# Nanobody substitutions against a HEPN domain protein

A glutamate sits among leucines and alanines on a helical face of the target, a HEPN domain-containing protein from Eubacteriales. The binder is a nanobody that meets this face with its loops CDR1, CDR2 and CDR3. All structures and outcomes here are computed, not measured.

Target sequence: MIKNNYLDIAKNDLAYLESVLASGNTFYNQLAVQCQQVAEKYLKGYLEACFLDEDVSDLLRKHNMKKIASRMNSWKPELSLDTVGLAYLTDFYYDARYPGDDFYTVTKEDFEKCQSIMYDTISKLNELPIN

Starting nanobody: QVQLQESGGGLVQAGGSLRLSCTTSGFKSRIAVVSWFRQAPGEEREFVGAISTFGGLTDYADSVKGRFTISRDNAKNTFYLQMNSLKTEDTAVYYCAAGYRFPLRGAESYDYWGQGTQVTVSS

The two are predicted to dock like this:
Amino acid sequence: MIKNNYLDIAKNDLAYLESVLASGNTFYNQLAVQCQQVAEKYLKGYLEACFLDEDVSDLLRKHNMKKIASRMNSWKPELSLDTVGLAYLTDFYYDARYPGDDFYTVTKEDFEKCQSIMYDTISKLNELPIN
Amino acid sequence: QVQLQESGGGLVQAGGSLRLSCTTSGFKSRIAVVSWFRQAPGEEREFVGAISTFGGLTDYADSVKGRFTISRDNAKNTFYLQMNSLKTEDTAVYYCAAGYRFPLRGAESYDYWGQGTQVTVSS
């Protein structure tokens, strides 16, 4: 049963993404969007769980992970979230899903970069204690 | 530094069972997959199965599906390969390996390897 919070939803999204990859899926636009969604929900999950002394309500409404991660790094510098990588990953929220001047066809190499950024983000967040 | 060490290999009769262990140390939190490969004499390393270190999802080669199970201990330092209904064609040196993306089936994509443990299945 998926609980109604960002971290539980993020873990479910990761399981979905990895299940789809294990089946040989190569729809890299959709897969990159999944990496973006997993990373954003993990960030928000840890904001909800580990930043209890901060007003995080405006960050929970954002999709710009560079801004979210920059604020988290300012509160906990040892976290060292990769704001450059998360800026790159943020673009897939819109650019891989909709037609327009910014539309982007995701290559396997691009997807592998997205996946690396996602895992790096999760690993850094997982060092935080959940209370 | 990342190190992997296999154990639990040996001689077993066909139809029997054996559990291999992969003890890990120095794991960076970015290791996303641990897998088992095997190599019979004169052959290339063959993918056996993998487990995601983040999500726990498993992936198996068709030749072992339903017979082999990969699991991880609660301390997350040891990965297991439970091998049931063993056949003589399962005879090989078994290796554990670690990599940065899940899934990975090609041996060339793995960055860290154990030394291997021999499994011999007699008829």
């Amino acid at each position: 049963m998926i609980k109604n919070n960002y971290l539980d939803i993020a873990k479910n999204d990761l399981a979905y993404l990895e299940s789809v990859l294990a089946s040989g899926n190569t729809f890299y636009n959709q897969l990159a969007v999944q990496c973006q969604q997993v990373a954003e929900k993990y960030l928000k999950g840890y904001l909800e769980a580990c930043f209890l002394d901060e007003d995080v309500s405006d960050l929970l409404r954002k999709h710009n992970m560079k801004k979210i991660a920059s604020r988290m790094n300012s509160w906990k510098p040892e976290l060292s979230l990769d704001t450059v990588g998360l800026a790159y990953l943020t673009d897939f929220y819109y650019d891989a899903r909709y037609p327009g001047d910014d539309f982007y066809t995701v290559t396997k190499e691009d997807f592998e970069k997205c996946q690396s950024i996602m895992y790096d983000t999760i690993s850094k967040l997982n060092e935080l204690p959940i209370n | 530094q990342v190190q992997l060490q296999e154990s639990g290999g040996g001689l077993v009769q066909a139809g029997g069972s054996l559990r291999l262990s992969c003890t890990t140390s120095g794991f960076k939190s970015r290791i996303a997959v641990v897998s088992w490969f095997r190599q019979a004499p004169g052959e290339e390393r063959e993918f056996v199965g993998a487990i995601s270190t983040f999500g726990g999802l498993t992936d198996y080669a068709d030749s072992v599906k339903g017979r082999f199970t990969i699991s991880r201990d609660n301390a997350k330092n040891t990965f297991y390969l439970q091998m049931n209904s063993l056949k003589t064609e399962d005879t090989a040196v078994y290796y554990c390996a670690a990599g940065y993306r899940f899934p990975l089936r090609g041996a060339e994509s793995y960055d860290y390897w154990g030394q291997g443990t021999q499994v011999t299945v007699s008829s």

Numbering runs sequentially along each chain, not by an antibody scheme. Substituted residues are always the binder's, and the residues they touch are the target's.

## Tyrosine in place of Phe102

Problem: In CDR3, Phe102 rests against target Glu18, and its backbone hydrogen-bonds to Gln115. How does tyrosine compare?

Solution: It comes out far behind the start in the prediction. No reliable pose emerges, so contacts cannot explain the cost of the added hydroxyl.

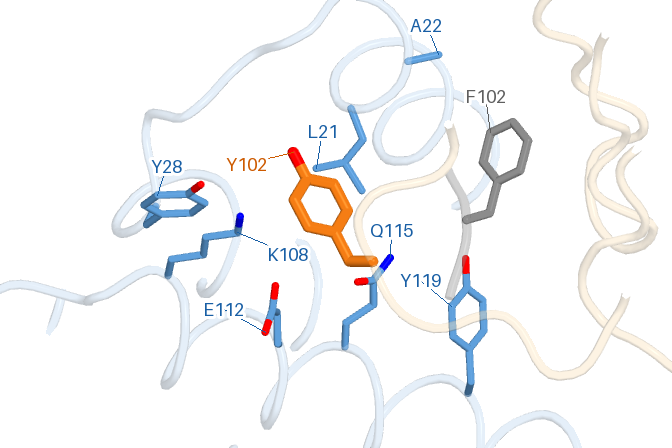
Tyrosine (orange) in place of Phe102 (gray), overlaid on the earlier pose, with target Leu21, Gln115 and Tyr119 (blue). Dashes in these pictures mark polar contacts in a single prediction; a bond that most other predictions lack is treated as absent in the text.

## Phenylalanine in place of Ser52, leucines in place of Phe102 and Pro103

Problem: Ser52 in CDR2 hydrogen-bonds to target Glu18, Phe102 contacts Glu18 and Gln115, and Pro103 lies against Leu21 and Ala22. What happens when all three change?

Solution: The combination is predicted to be deleterious. Its placement is uncertain, and no single substitution can be blamed.

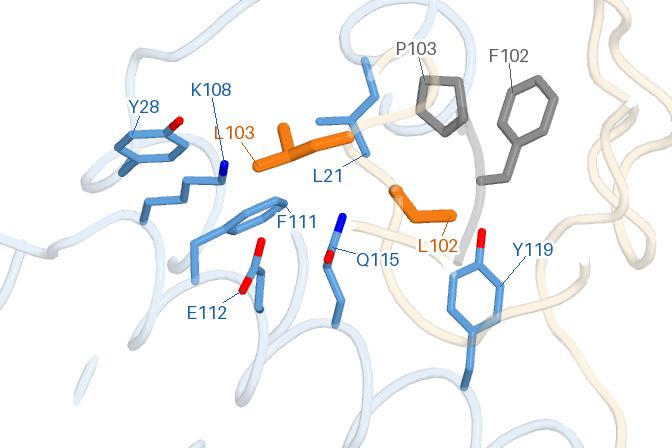
Leucines in place of Phe102 and Pro103, with target Leu21, Gln115 and Tyr119.

## Threonine in place of Gly55

Problem: Gly55 in CDR2 only grazes target Glu18. What does adding a side chain do?

Solution: This design comes out far ahead in the prediction and becomes the best design so far. Thr55 nestles against Leu14, Ala15 and Glu18 and hydrogen-bonds to the glutamate. Its methyl and hydroxyl probably suit this mix of nonpolar and charged surface.

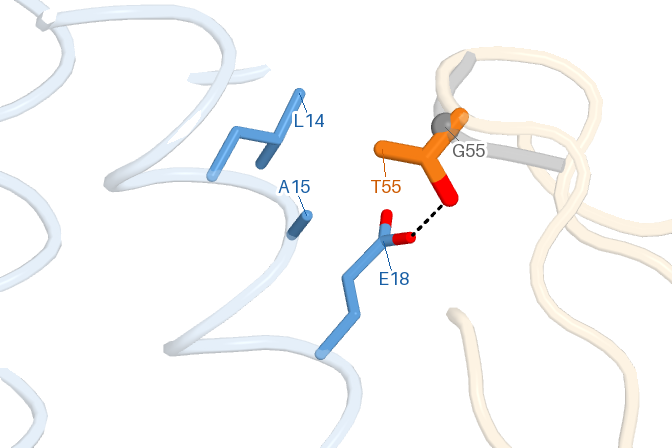
Threonine in place of Gly55, with target Leu14, Ala15 and Glu18.

## Aspartate in place of Phe54

Problem: Phe54 in CDR2 covers target Tyr119, Ile122 and Ser123. How does an acid fare here?

Solution: Aspartate is predicted to be deleterious. It touches Leu14 but lies near the like-charged Glu18, while CDR3 loses packing against target Glu112 and its bond to Gln115. Repulsion and lost aromatic contact are likely causes.

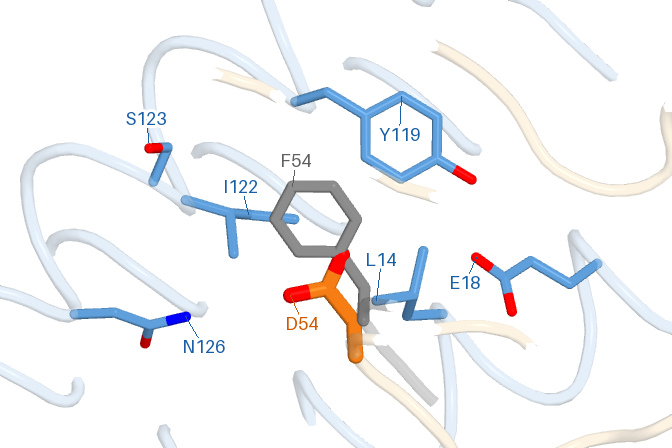
Aspartate in place of Phe54, with target Leu14, Glu18 and Tyr119.

## Tyrosine in place of Ser29

Problem: Ser29 in CDR1 scarcely reaches target Ser123 and Glu127. What does a large ring change?

Solution: The prediction puts it behind. Tyr29 finds no lasting contact, and binder Arg30 leaves target Asp120, suggesting that the ring disturbs the loop.

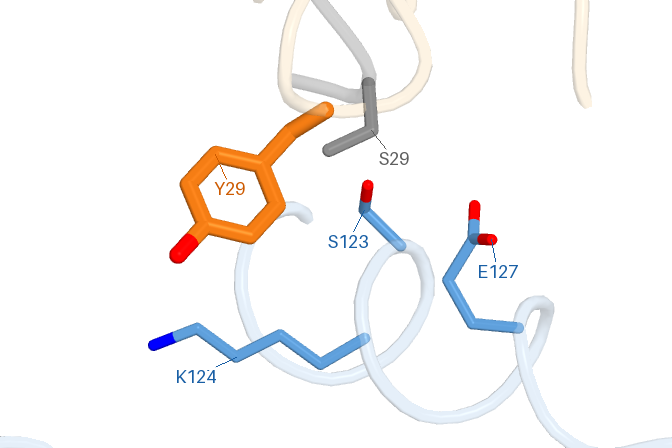
Tyrosine in place of Ser29, with target Ser123, Lys124 and Glu127.

## Valine in place of Leu57

Problem: Leu57 in CDR2 leans on target Glu18 and Ser19. How does a shorter side chain compare?

Solution: Valine is predicted to be beneficial and joins Thr55 in the best design so far. It keeps both contacts and adds Ala15. Binder Ser29 gains a hydrogen bond to Glu127 and binder Phe102 reaches Ala22, perhaps because the nanobody sits closer.

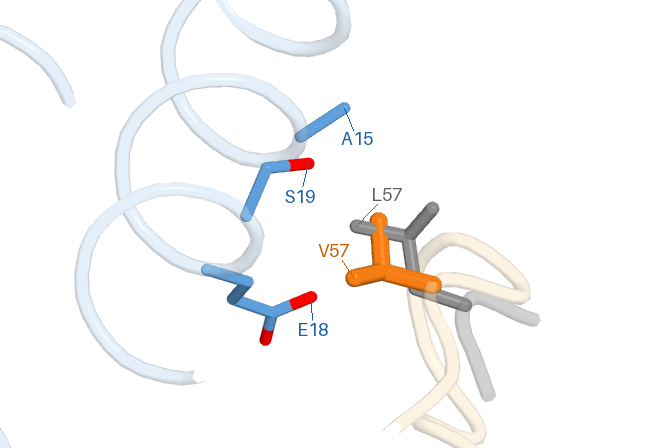
Valine in place of Leu57, with target Ala15, Glu18 and Ser19.

## Isoleucine in place of Thr55, threonine in place of Val57, phenylalanine in place of Tyr100

Problem: Thr55 touches target Leu14 and Ala15 and hydrogen-bonds to Glu18. Val57 meets Ala15, Glu18 and Ser19, while Tyr100 in CDR3 brushes Tyr119. What follows from changing all three?

Solution: The design falls far behind in the prediction. Ile55 still packs but cannot hydrogen-bond, Thr57 bonds to Glu18 but loses Ala15 and Ser19, and Phe100 stays marginal. Swapping polar and nonpolar roles in CDR2 may be responsible, though no substitution is isolated.

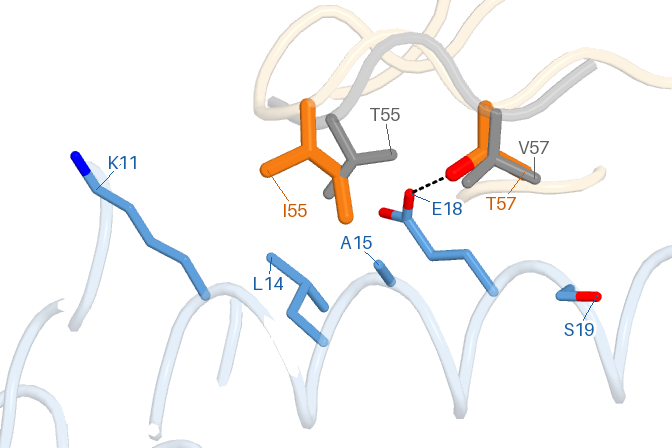
Isoleucine in place of Thr55 and threonine in place of Val57, with target Ala15, Glu18 and Ser19.

## Asparagine in place of Arg101

Problem: Arg101 in CDR3 contacts target Gln115 and forms a salt bridge with Glu112. Does its charge matter?

Solution: The substitution is predicted to be neutral and is not kept. Asn101 touches only Gln115, so the salt bridge seems to contribute little.

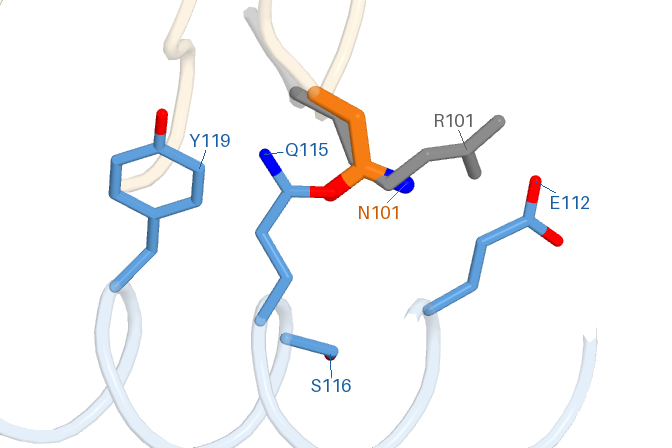
Asparagine in place of Arg101, with target Glu112 and Gln115.

## Glutamine in place of Ser52

Problem: Ser52 hydrogen-bonds to target Glu18. How does a longer polar side chain fare?

Solution: Glutamine is predicted to be strongly deleterious. The complex cannot be modelled with confidence, though there may be room here only for something small.

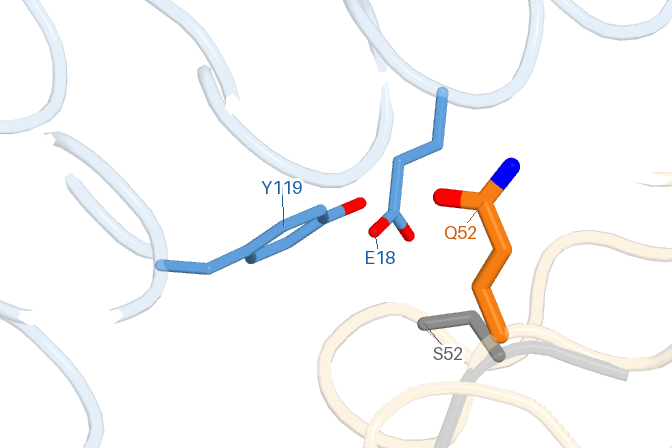
Glutamine in place of Ser52, overlaid on the earlier pose, with target Glu18 and Tyr119.

## Arginine in place of Thr55

Problem: Thr55 bonds to target Glu18 beside Leu14 and Ala15. What does a positive charge do here?

Solution: Arginine comes out far behind in the prediction, with no dependable pose. Its bulk plausibly outweighs any attraction to the glutamate.

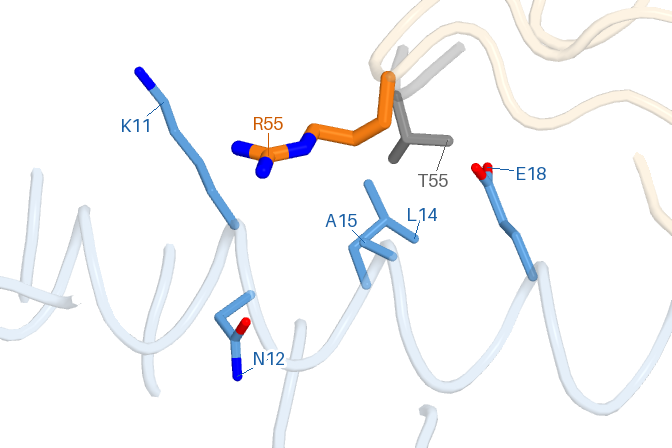
Arginine in place of Thr55, with target Lys11, Leu14 and Glu18.

## Leucine in place of Pro103

Problem: Pro103 sits against target Leu21 and Ala22. How does leucine suit this nonpolar patch?

Solution: It is predicted to be strongly deleterious. Leu103 holds no stable contact. Elsewhere the binder gains packing against target Glu18 and Tyr119 but loses contacts with Ser19, Ala22 and Glu127, suggesting that the larger residue shifts the interface.

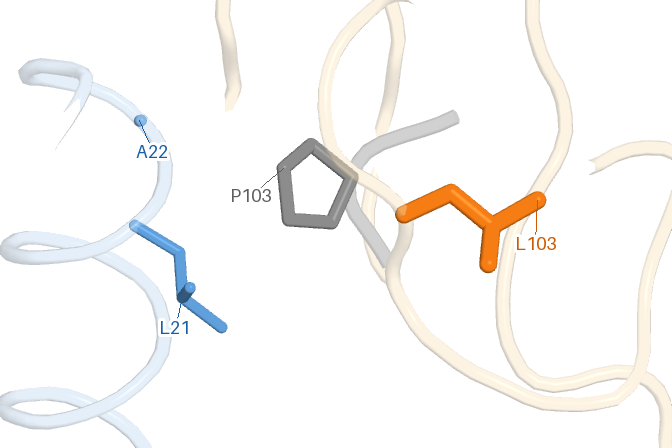
Leucine in place of Pro103, with target Leu21 and Ala22.

## Glycines in place of Arg30, Pro103 and Leu104

Problem: Arg30 in CDR1 now rests on target Ser123, Pro103 meets Leu21 and Ala22, and neighbouring Leu104 has no consistent partner. What happens without these side chains?

Solution: The design comes out ahead in the prediction, and all three glycines carry forward. Gly30 just brushes Ser123, Gly103 grazes Leu21, Gly104 remains unengaged, and binder Val57 loses Ser19. The contacts do not explain the gain, and no one glycine can take credit.

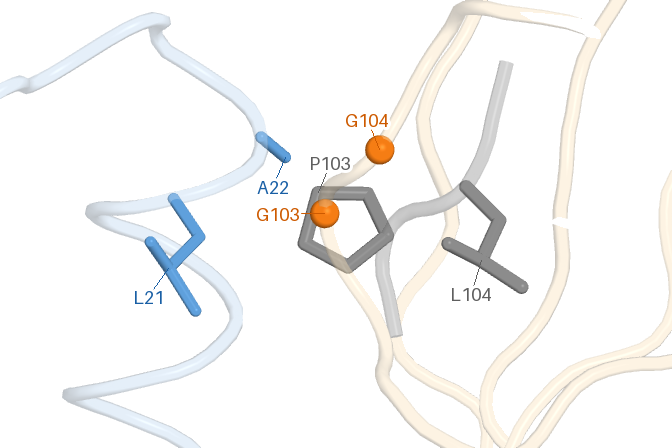
Glycines in place of Pro103 and Leu104, with target Leu21 and Ala22.

## Glutamine in place of Gly30, tyrosine in place of Phe54, methionine in place of Phe102

Problem: Gly30 skims target Ser123, and Phe54 covers Leu14, Tyr119 and Ile122. Phe102 contacts Glu18, Ala22 and Gln115. How does this combination compare?

Solution: It lands far behind in the prediction. Gln30 grazes Ser123 and Asn126, Tyr54 keeps the same partners, and Met102 trades Ala22 for Leu21. Losing either phenylalanine could matter, but such similar contacts leave the cause open.

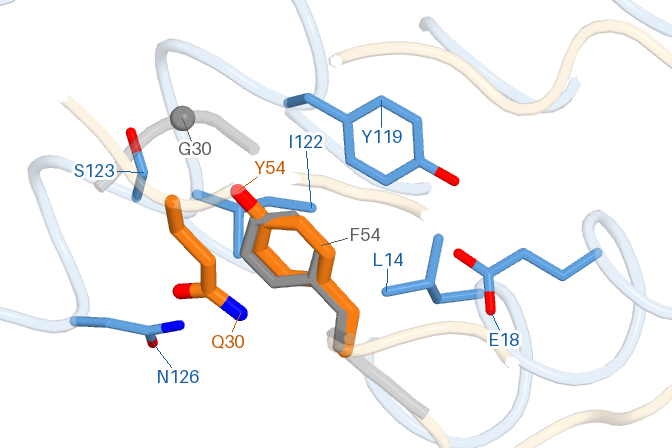
Tyrosine in place of Phe54 and glutamine in place of Gly30, with target Leu14, Tyr119 and Ser123.

## Tryptophan in place of Phe102

Problem: Phe102 lies against target Glu18 and Ala22, its backbone bonded to Gln115. What does a larger ring do?

Solution: Tryptophan is predicted to be strongly deleterious. It keeps Glu18 and Gln115, loses Ala22, and adds Leu21, Tyr119 and a hydrogen bond to the Glu18 backbone. These contacts do not explain the drop, though the site may fit phenylalanine's shape closely.

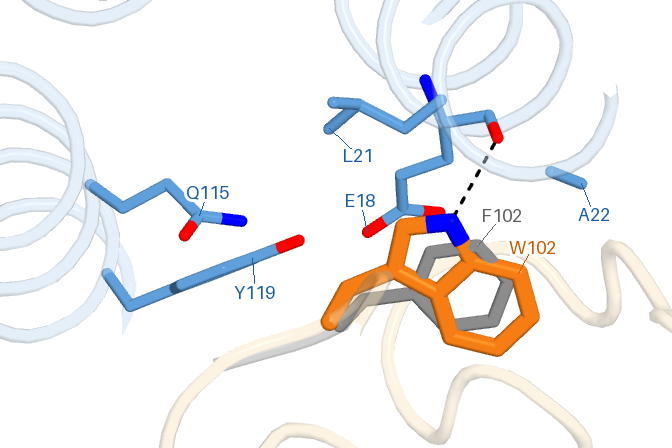
Tryptophan in place of Phe102, with target Glu18, Leu21 and Tyr119.

## Tyrosine in place of Thr55

Problem: Thr55 touches target Leu14 and Ala15 and bonds to Glu18. How does a hydroxyl on a ring compare?

Solution: The prediction places it far behind. Tyr55 contacts Lys11 and Leu14 and bonds to Tyr42 instead of Glu18, while binder Val57 loses Ala15. The longer side chain apparently overshoots the glutamate.

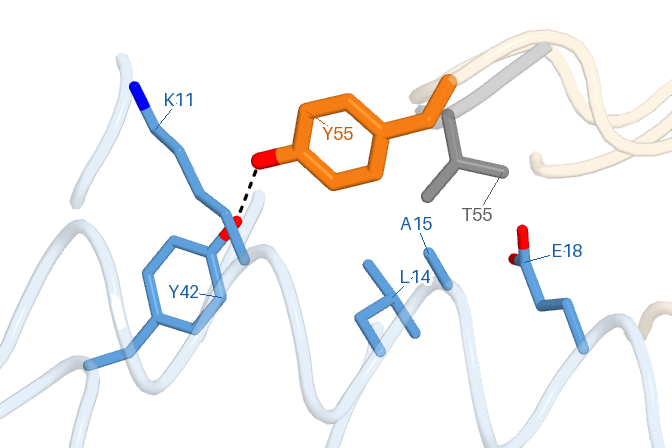
Tyrosine in place of Thr55, with target Lys11, Glu18 and Tyr42.

## Glutamine in place of Ser29

Problem: In the best design so far, Ser29 only brushes target Ser123 and Glu127. Does extra reach matter?

Solution: Glutamine is predicted to be neutral, so serine stays. Gln29 contacts Ser123 and Lys124 and hydrogen-bonds to the Ser123 backbone. At this edge, the bond may merely replace one to water.

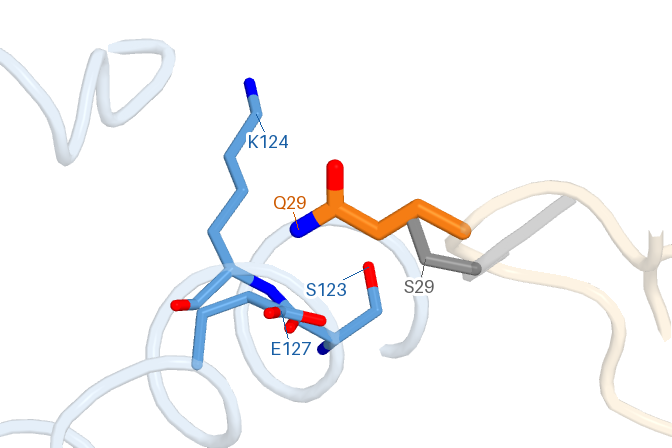
Glutamine in place of Ser29, with target Ser123, Lys124 and Glu127.

## Phenylalanine in place of Thr58

Problem: Thr58 in CDR2 hardly reaches target Ala22. What does an aromatic side chain change?

Solution: The design comes out about level in the prediction and is not kept. Phe58 also just grazes Ala22, probably lying outside the main interface.

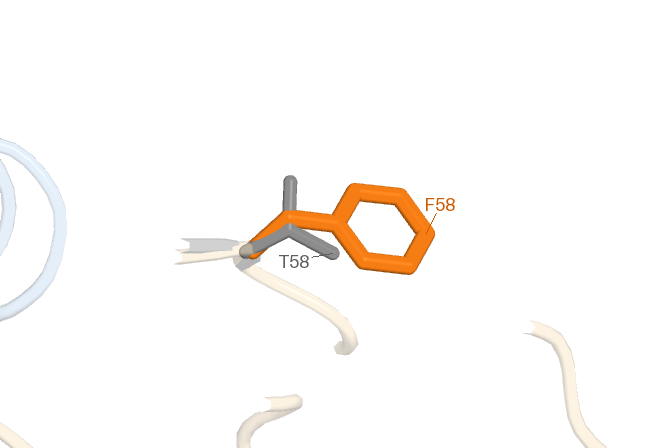
Phenylalanine in place of Thr58, with no target residue near enough to draw.

## What the predictions favor

The best design overall has threonine in place of Gly55, valine in place of Leu57, and glycines in place of Arg30, Pro103 and Leu104. It comes out far ahead of the start in the prediction.

Final nanobody: QVQLQESGGGLVQAGGSLRLSCTTSGFKSGIAVVSWFRQAPGEEREFVGAISTFTGVTDYADSVKGRFTISRDNAKNTFYLQMNSLKTEDTAVYYCAAGYRFGGRGAESYDYWGQGTQVTVSS

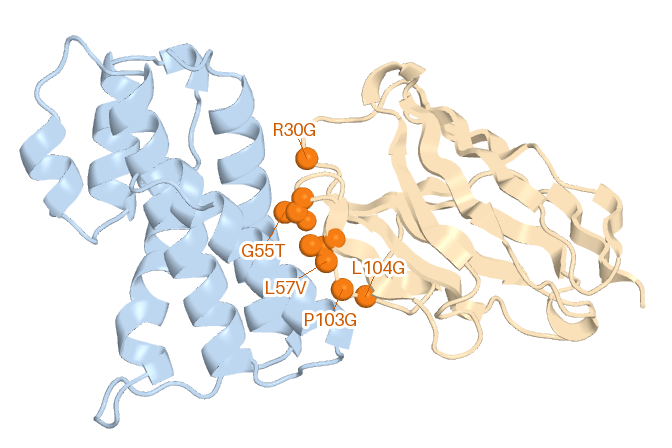
The final complex, with the target pale blue, the binder pale orange and side chains that differ from the start as orange spheres.

The predictions favor compact CDR2 side chains around target Glu18: binder Ser52 and Thr55 for hydrogen bonds, and Val57 for close packing. They also favor phenylalanine at binder position 54, against target Leu14, Tyr119 and Ile122, and at binder position 102, against target Glu18 and Ala22. Binder positions 58 and 101 each tolerate the substitution tried, and the three glycines are favored as a set.

The changes to avoid in the binder are long or bulky side chains at 52 and 55, an acid at 54, tyrosine at 29, leucine at 103, and a ring larger than phenylalanine's at 102.